The site on the bacterial UPF0145 protein JD79_02856 posed a problem of mixed chemistry. An alanine-rich helix, offering little more than methyl groups, lay beside β-strands that displayed aromatic and aliphatic side chains among charged ones. A binder had to cover the nonpolar surface while compensating any polar groups it stripped of water.

Target sequence: MLITTTNDVPGHRVEVVLGEVFGLTVRSRHAGAQIGAAMKSLTGGELKGLTKNLEESRQEALGRLTAAAEAAGADAVLAMRFDTTEMGGTWSEVCAYGTACRLARL

Starting binder, a helical miniprotein of 94 residues: SKKRESVLRSNALKTLSELDDVFKDIFEEVDDKKMKKTVKKYRKELKKERKEVKSKKSFSLSDLRKAMKKIRKIRGKMSKPYKKYKKEEKKKKQ

Backbone model:
């Protein structure tokens, strides 16, 4: 599966547009914050916990997007972007999205 | 194939579960009876959507897109009164 932020792939053309694909994750800050706060008092663990949660959220969102594109019979996702939404420090949403398609060589 | 449909269905179910966990956290956080009622209302909408996703005989990319649209709509409906509640809570602190 080719995943790219570009609208085209050199040496290829878009043969079929299959549609928009999503990988959407939602994470509670509360669950991670309690564990991180305890670690932060000793090692700065809250910051590490928040960074790990964000990293895991992005990886999970991308994995869900990739799985959806594969299930749809795509060989590429073009114009892939991440969109992150924060809700008053209570939760975060990470959305990976793009155009699932099949490519043909020129 | 049924394997491909299971992957797509799982994507919707994972997001539904994650959002419900957030709504549970909000329920425990808020002290206001009206706000607790609002949270319960939208958790019921999530449960209804979860049942619909589980019960569909087939599950296409189009079904996943529709499910995600509904999930984000429920999130939007919850976030508006919640943001207002948090804003009023901060004013009491001043």
């Amino acid at each position: 599966m080719l995943i790219t932020t570009t609208n085209d792939v050199p040496g290829h053309r878009v043969e079929v547009v299959l549609g928009e694909v999503f990988g959407l994750t939602v994470r509670s800050r509360h669950a991670g914050a309690q564990i991180g706060a305890a670690m932060k008092s000793l090692t700065g663990g809250e910051l590490k916990g928040l960074t790990k949660n964000l990293e895991e959220s992005r990886q999970e969102a991308l994995g869900r997007l990739t799985a959806a594109a594969e299930a749809a019979g795509a060989d590429a996702v073009l114009a892939m972007r991440f969109d992150t939404t924060e809700m008053g420090g209570t939760w975060s949403e990470v959305c990976a999205y793009g155009t699932a398609c099949r490519l043909a060589r020129l | 194939s049924k394997k491909r449909e299971s992957v797509l269905r799982s994507n919707a179910l994972k997001t539904l579960s994650e959002l419900d966990d957030v709504f549970k956290d909000i329920f425990e956080e808020v002290d206001d009876k009206k706000m607790k009622k609002t949270v319960k209302k939208y958790r019921k909408e999530l449960k209804k959507e979860r049942k619909e996703v589980k019960s569909k005989k087939s599950f296409s990319l189009s079904d996943l897109r529709k499910a995600m649209k509904k999930i984000r709509k429920i999130r939007g409906k919850m976030s508006k009164p919640y943001k207002k509640y948090k804003k009023e809570e901060k004013k009491k602190k001043q």

All structures and outcomes here came from computed predictions of the interface, not from measurements. Each mutant was made from the parent sequence, meaning the best design up to that point, and compared with it. Replacements were always in the binder.

## Mutant 1: N11→Q/K24→E

N11→Q/K24→E gave a predicted loss of binding and was not kept. In helix 1, Q11 touched target R64 and hydrogen-bonded to its backbone, as N11 had. Binder position 24 had no steady contact as either lysine or glutamate. These contacts did not explain the loss, and the longer amide could not be separated from the charge reversal.

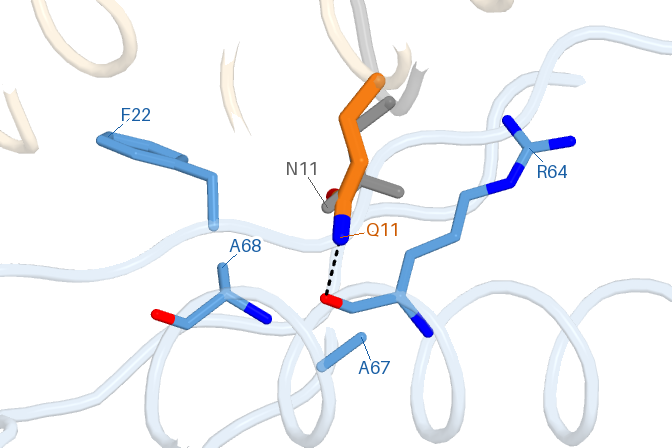
N11→Q beside target F22, R64, A67 and A68, with the old side chain gray, the new one orange and target residues blue. Here and below, any dashes link polar atoms that lie close in one sampled model; the description keeps to bonds found in a majority of the models.

## Mutant 2: E18→D

With E18→D, computed binding went down, so the parent sequence stayed. From helix 1, E18 had formed salt bridges with target R27 and R64, touched target V26 and hydrogen-bonded to its backbone. D18 retained only the bridge to R64, and binder T15 lost its hydrogen bond to the target L24 backbone. Aspartate has the same charge but is a methylene shorter, which suggested that reach mattered.

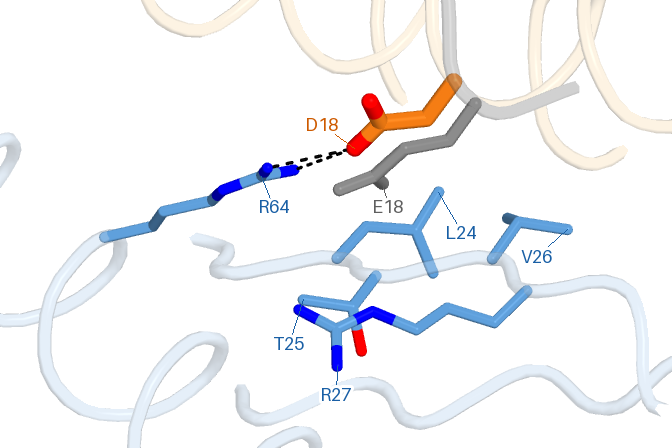
E18→D near target V26, R27 and R64.

## Mutant 3: R4→Y/N11→D

R4→Y/N11→D was predicted to be severely damaging and was discarded. Early in helix 1, Y4 kept arginine's contact with target A71 and added target E70. D11 still touched target R64 but lost the hydrogen bond to its backbone. Unlike an amide, a carboxylate cannot donate a hydrogen bond, which offered one explanation, although the tyrosine could also have contributed.

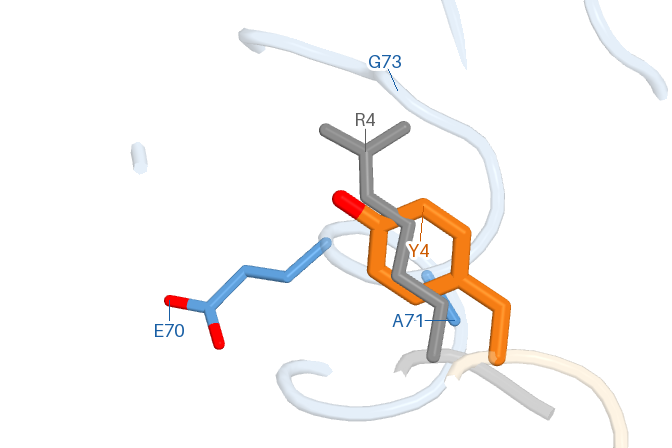
R4→Y beside target E70, A71 and G73.

## Mutant 4: L8→F

L8→F brought a predicted gain and became the parent sequence. Leucine in helix 1 had rested against target A68 and A71, and phenylalanine extended that coverage to target A72. The small alanine side chains probably left room for a broad ring to bury more surface. Farther away, binder V22, R72 and Y82 gained contacts with target V26, C95 and M87, respectively.

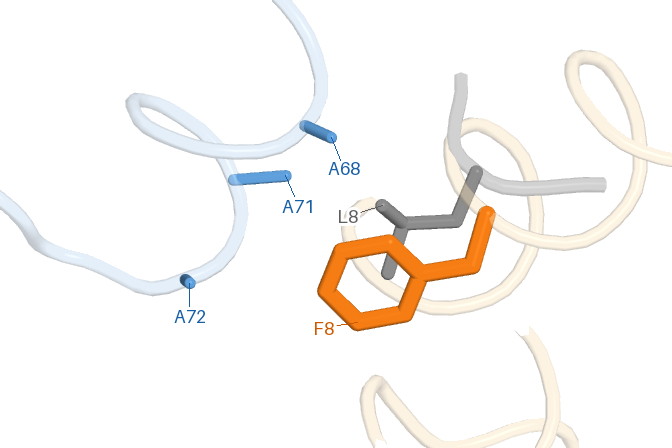
L8→F against target A68, A71 and A72.

## Mutant 5: M68→I

M68→I made the design more likely to bind, by the model, and was carried forward. At this helix 3 position, both side chains lay against target F22 and L24. Binder R65 also gained a hydrogen bond to the target E20 backbone. The branched, less flexible isoleucine may have fitted the hydrophobic patch better, though its unchanged partners left the reason uncertain.

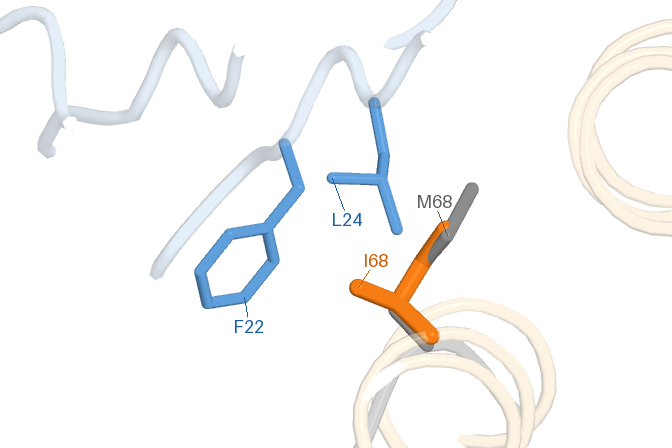
M68→I against target F22 and L24.

## Mutant 6: M35→F

M35→F left computed binding about the same and was not adopted. The position lay in helix 2, where neither side chain made steady contact with the target, so the added ring presumably had no target surface to bury.

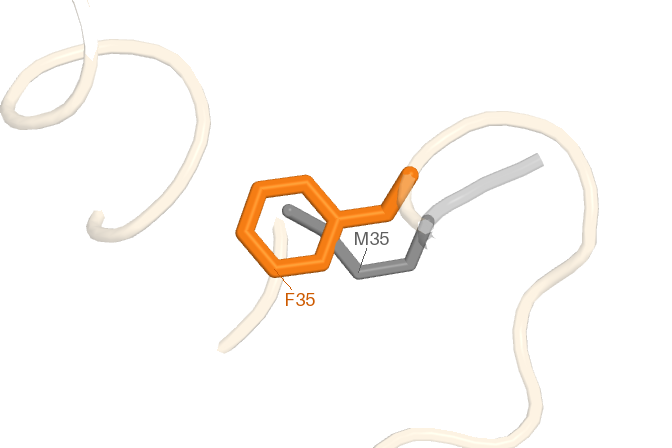
M35→F, with no target residue close enough to be drawn.

## Mutant 7: F8→M/L64→M

F8→M/L64→M was predicted to impair binding and was dropped. M8 reached target A68 but gave up the ring's contacts with A71 and A72. In helix 3, binder position 64 merely went from grazing target A68 to grazing target F22. Binder R4 and R65 lost their hydrogen bonds to the target backbone, and binder V7 lost target A71. Poorer coverage of the alanine patch was a plausible cause, even though binder L61 picked up target A72, but neither replacement was tested alone.

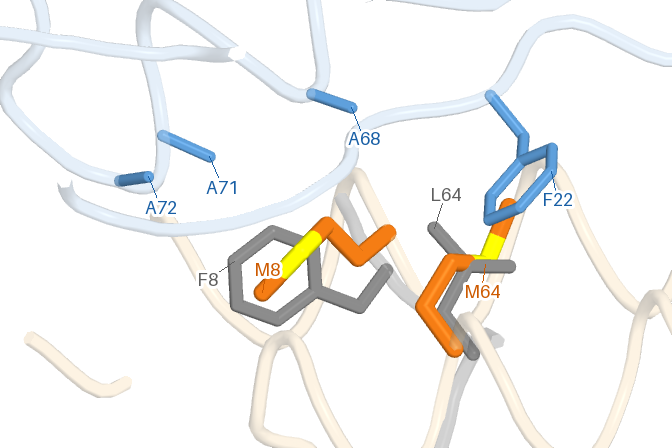
F8→M/L64→M near target F22, A68, A71 and A72.

## Mutant 8: E18→K/R65→E

E18→K/R65→E produced a large predicted loss, and the parent sequence was retained. E18 had bonded to the target V26 backbone and paired with target R64, while R65 in helix 3 had engaged target E20 and F22. The mutant could not be placed reliably on the target, so its contacts were unknown. Lysine may have been repelled by the target's arginines, but either charge reversal could have been responsible.

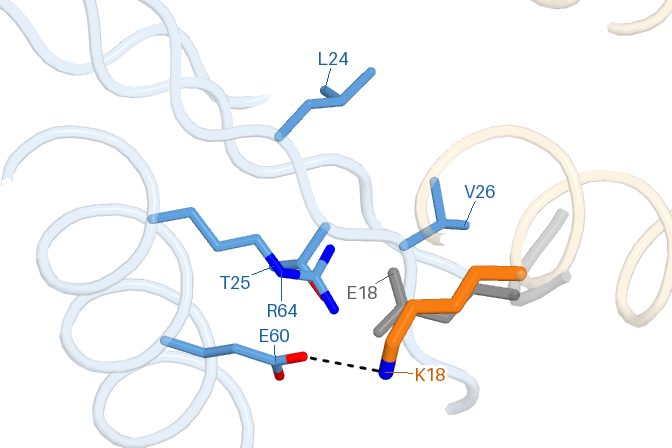
E18→K with target V26, E60 and R64.

## Mutant 9: D25→E

D25→E was predicted to be tolerated, without an advantage, and was not kept. Late in helix 1, D25 had only brushed target S28 and A31 in this parent sequence. The longer E25 hydrogen-bonded to target S28 and touched H30, while binder L19, F23 and M78 gained contact with target W91. A richer set of contacts did not translate into a predicted gain.

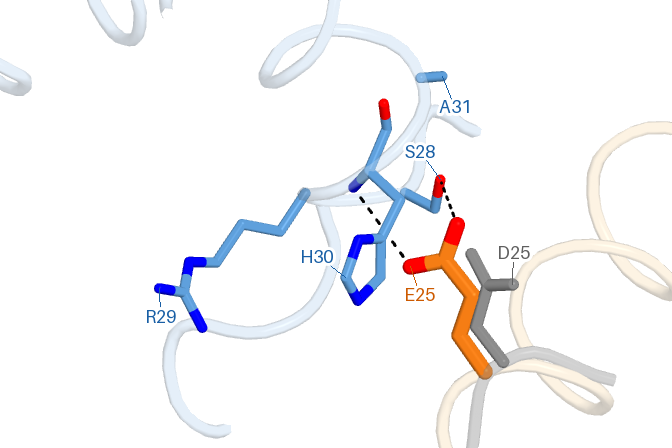
D25→E near target S28, H30 and A31.

## Mutant 10: R72→H

After R72→H, the design was less likely to bind, by the model, so arginine stayed. From helix 3, R72 had stretched along target L24, E93 and C95 and formed salt bridges with target D83 and E93. H72 kept the L24 contact and hydrogen-bonded to E93, but the bridges disappeared. Shorter and mostly neutral, histidine appeared to be a poor match for this acidic patch.

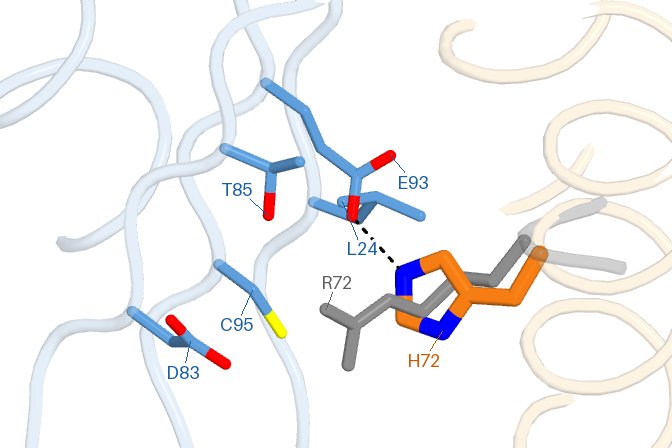
R72→H among target L24, D83, E93 and C95.

## Mutant 11: F8→N/R65→Q

F8→N/R65→Q sent computed binding sharply down and was rejected. N8 only skimmed target A68 and A71, where phenylalanine had covered the alanine patch. Q65 preserved the hydrogen bond to the target E20 backbone and the contact with target F22, and also settled against E20. Elsewhere, binder K14 paired with target E60 but approached the like charge of target R64. The contacts pointed toward lost nonpolar burial at position 8, without proving it.

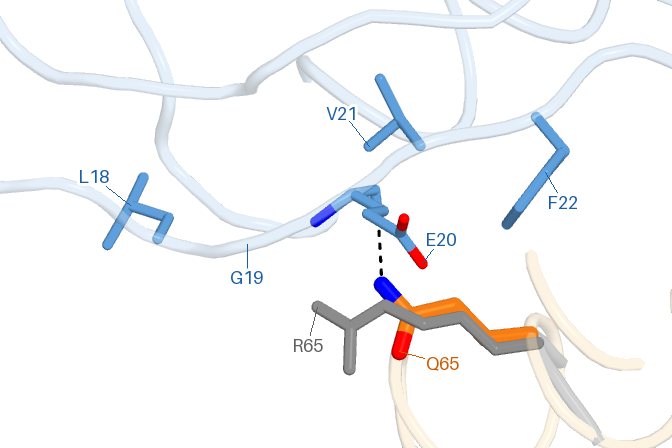
R65→Q beside target G19, E20, V21 and F22.

## Mutant 12: V7→S

V7→S was predicted to be damaging and was set aside. Valine in helix 1 had nestled against target A67 and A71, which the smaller, polar serine scarcely reached. Binder N11 also lost its packing against target R64, and binder K14 again lay near target E60 and R64. The methyl groups of the target helix seemed to favor a nonpolar partner.

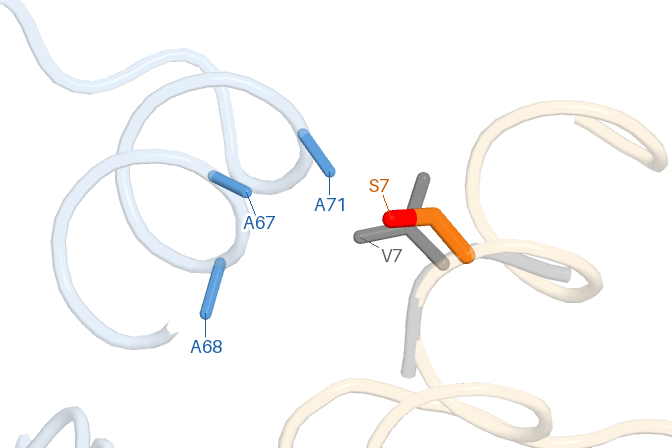
V7→S facing target A67, A68 and A71.

## Mutant 13: R4→K/I26→F

R4→K/I26→F made no appreciable difference to predicted binding, and the parent sequence stood. K4 still touched target A71 but lacked arginine's hydrogen bond to its backbone. F26 had no steady contact, whereas I26 had met target W91. Unless the replacements offset each other, these interactions at opposite ends of helix 1 probably contributed little.

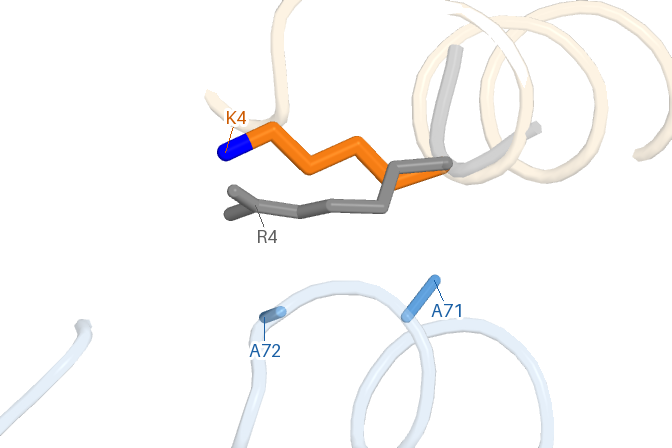
R4→K near target A71 and A72.

## Mutant 14: T15→S/R65→Q

T15→S/R65→Q was predicted to be advantageous, and both replacements entered the parent sequence. In helix 1, S15 kept threonine's contact and backbone hydrogen bond with target L24 but lost the hydrogen bond to target R64. Q65 retained arginine's interactions with target E20 and F22 and added packing against E20. Binder N11 traded packing against target R64 for a hydrogen bond to the target F22 backbone, and binder L61 met target G19.

The smaller side chains may have let the helices settle more closely against the strand, although neither replacement could be credited alone. The presence of Q65 in this predicted gain also strengthened the suspicion that F8→N had caused the loss in mutant 11.

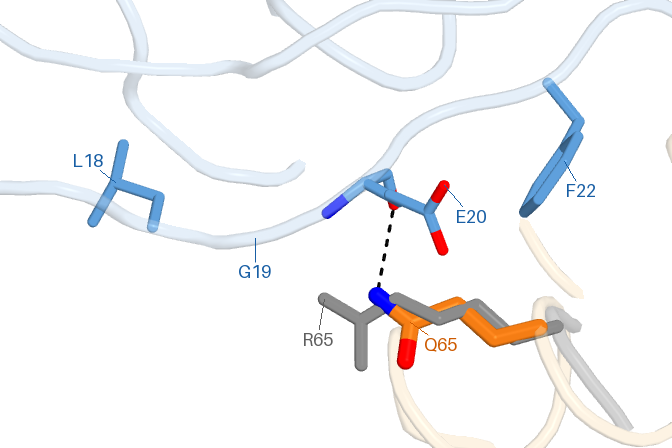
R65→Q alongside target L18, G19, E20 and F22.

## Mutant 15: D25→E/S79→R

With D25→E/S79→R, computed binding held level, and neither replacement was retained. D25 in this parent sequence already hydrogen-bonded to target S28 and touched H30, and E25 did likewise. In helix 3, R79 added target T85 to serine's contact with target M87, while binder R75 lost target W91. The interface appeared to have exchanged minor contacts.

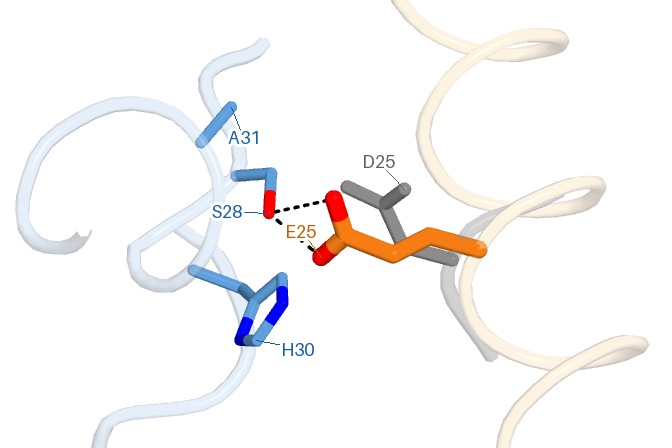
D25→E beside target S28, H30 and A31.

## Mutant 16: E18→Y

E18→Y was predicted to impair binding greatly and was discarded. Tyrosine lay against target T25, V26 and R64 and hydrogen-bonded to E60 and R64. However, glutamate's salt bridges with target R27 and R64 were gone, as was its bond to the V26 backbone. Binder N11 and S15 also lost their hydrogen bonds to the backbone of target R64 and L24, respectively. The bulky, neutral ring apparently disrupted a polar network that its new contacts could not replace.

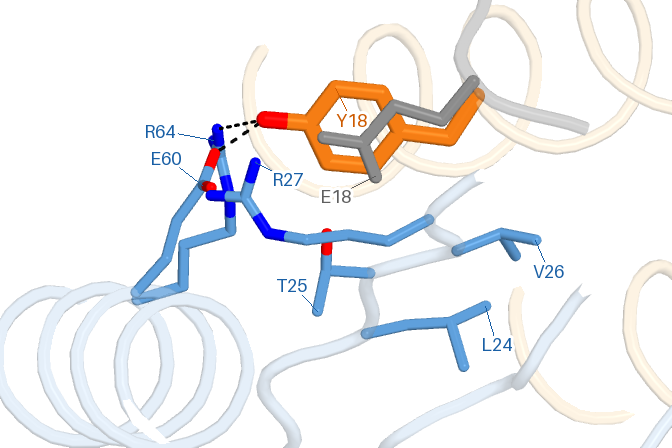
E18→Y among target T25, V26, R27, E60 and R64.

## Mutant 17: S79→R

S79→R alone was neutral for predicted binding and was not carried forward. Arginine again kept serine's contact with target M87 and reached target T85. It formed no salt bridge, so the extra contact may only have repaid the cost of ordering a long side chain.

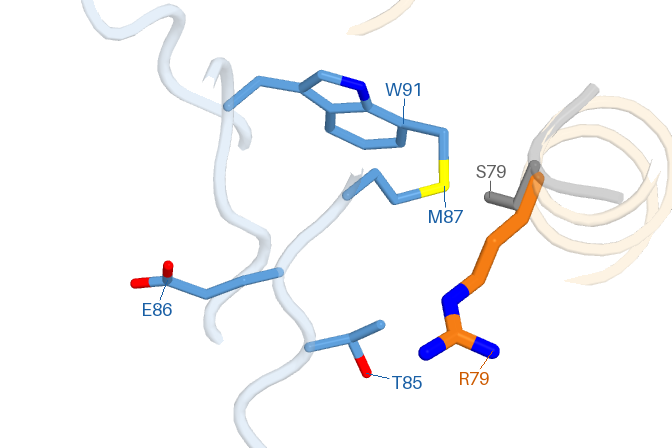
S79→R near target T85, E86, M87 and W91.

## Mutant 18: D25→E

D25→E, tried alone on the current parent sequence, gave neither a predicted gain nor a loss, and aspartate stayed. Both acids hydrogen-bonded to target S28 and touched H30, although binder I26 lost target W91 in the mutant. In contrast to binder position 18, the length of the acid seemed unimportant here.

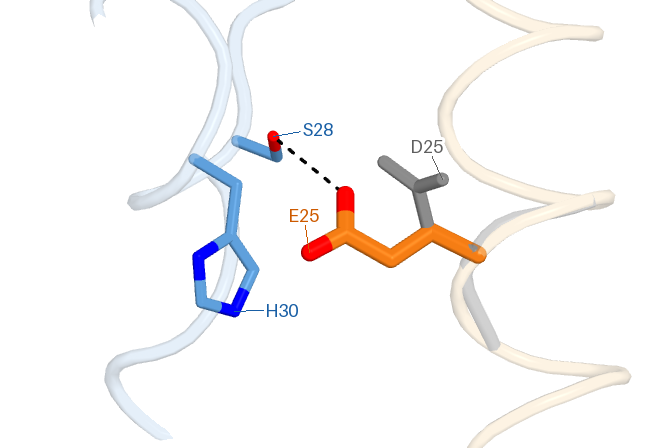
D25→E next to target S28 and H30.

## Mutant 19: R75→N

R75→N was predicted to be tolerated but offered no gain and was not adopted. In helix 3, R75 had lain across target T85, W91 and E93, with a salt bridge to E93. N75 instead hydrogen-bonded to W91 and E93. Binder M78 gained target W91, while binder D25 lost its bond to target S28 and binder Y82 lost target M87. The salt bridge appeared dispensable, perhaps because the new hydrogen bonds compensated.

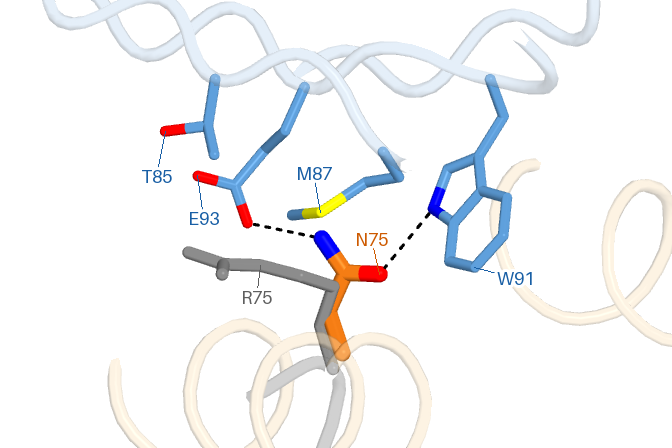
R75→N among target T85, M87, W91 and E93.

## The final design and what the predictions favored

The best design was mutant 14, which carried L8→F/T15→S/R65→Q/M68→I relative to the start. By the model, it was far more likely to bind than the starting binder, and its interface was predicted with confidence.

Final sequence: SKKRESVFRSNALKSLSELDDVFKDIFEEVDDKKMKKTVKKYRKELKKERKEVKSKKSFSLSDLQKAIKKIRKIRGKMSKPYKKYKKEEKKKKQ

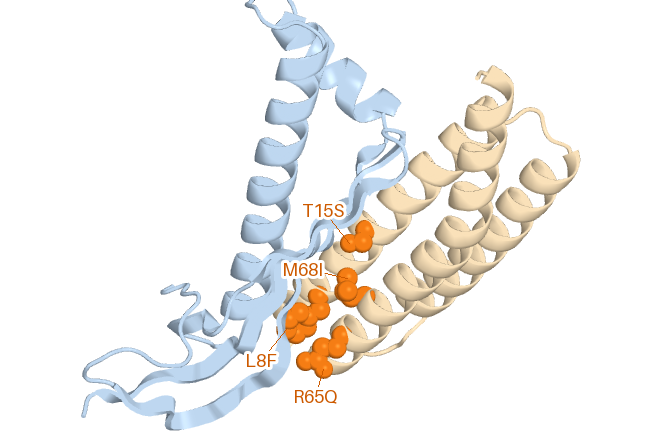
The final complex, with the target pale blue, the binder pale orange and the side chains that differ from the start as orange spheres.

Binder helices 1 and 3 carried the interface. The predictions favored nonpolar coverage of the target's alanine patch, with valine at binder position 7 and a phenylalanine ring at 8. Against target F22 and L24, they preferred isoleucine to methionine at binder position 68.

Charged patches favored long side chains of opposite charge: binder E18 for target R27 and R64, and binder R72 for target D83 and E93. The target backbone was served by neutral hydrogen-bonding groups at binder N11, S15 and Q65, the last two favored as a pair. The replacements tried at binder positions 25, 35, 75 and 79 changed little, as did R4→K/I26→F.

The predictions argued against shortening E18 or exchanging it for a neutral ring, putting histidine at 72, or placing small polar residues over the alanines. Replacing N11, using methionine at 8 and reversing charges at 18 and 65 also accompanied predicted losses, though each was tried only alongside another replacement. Added contacts alone were a poor guide, and the favored design combined a close nonpolar fit with an intact polar network around binder E18.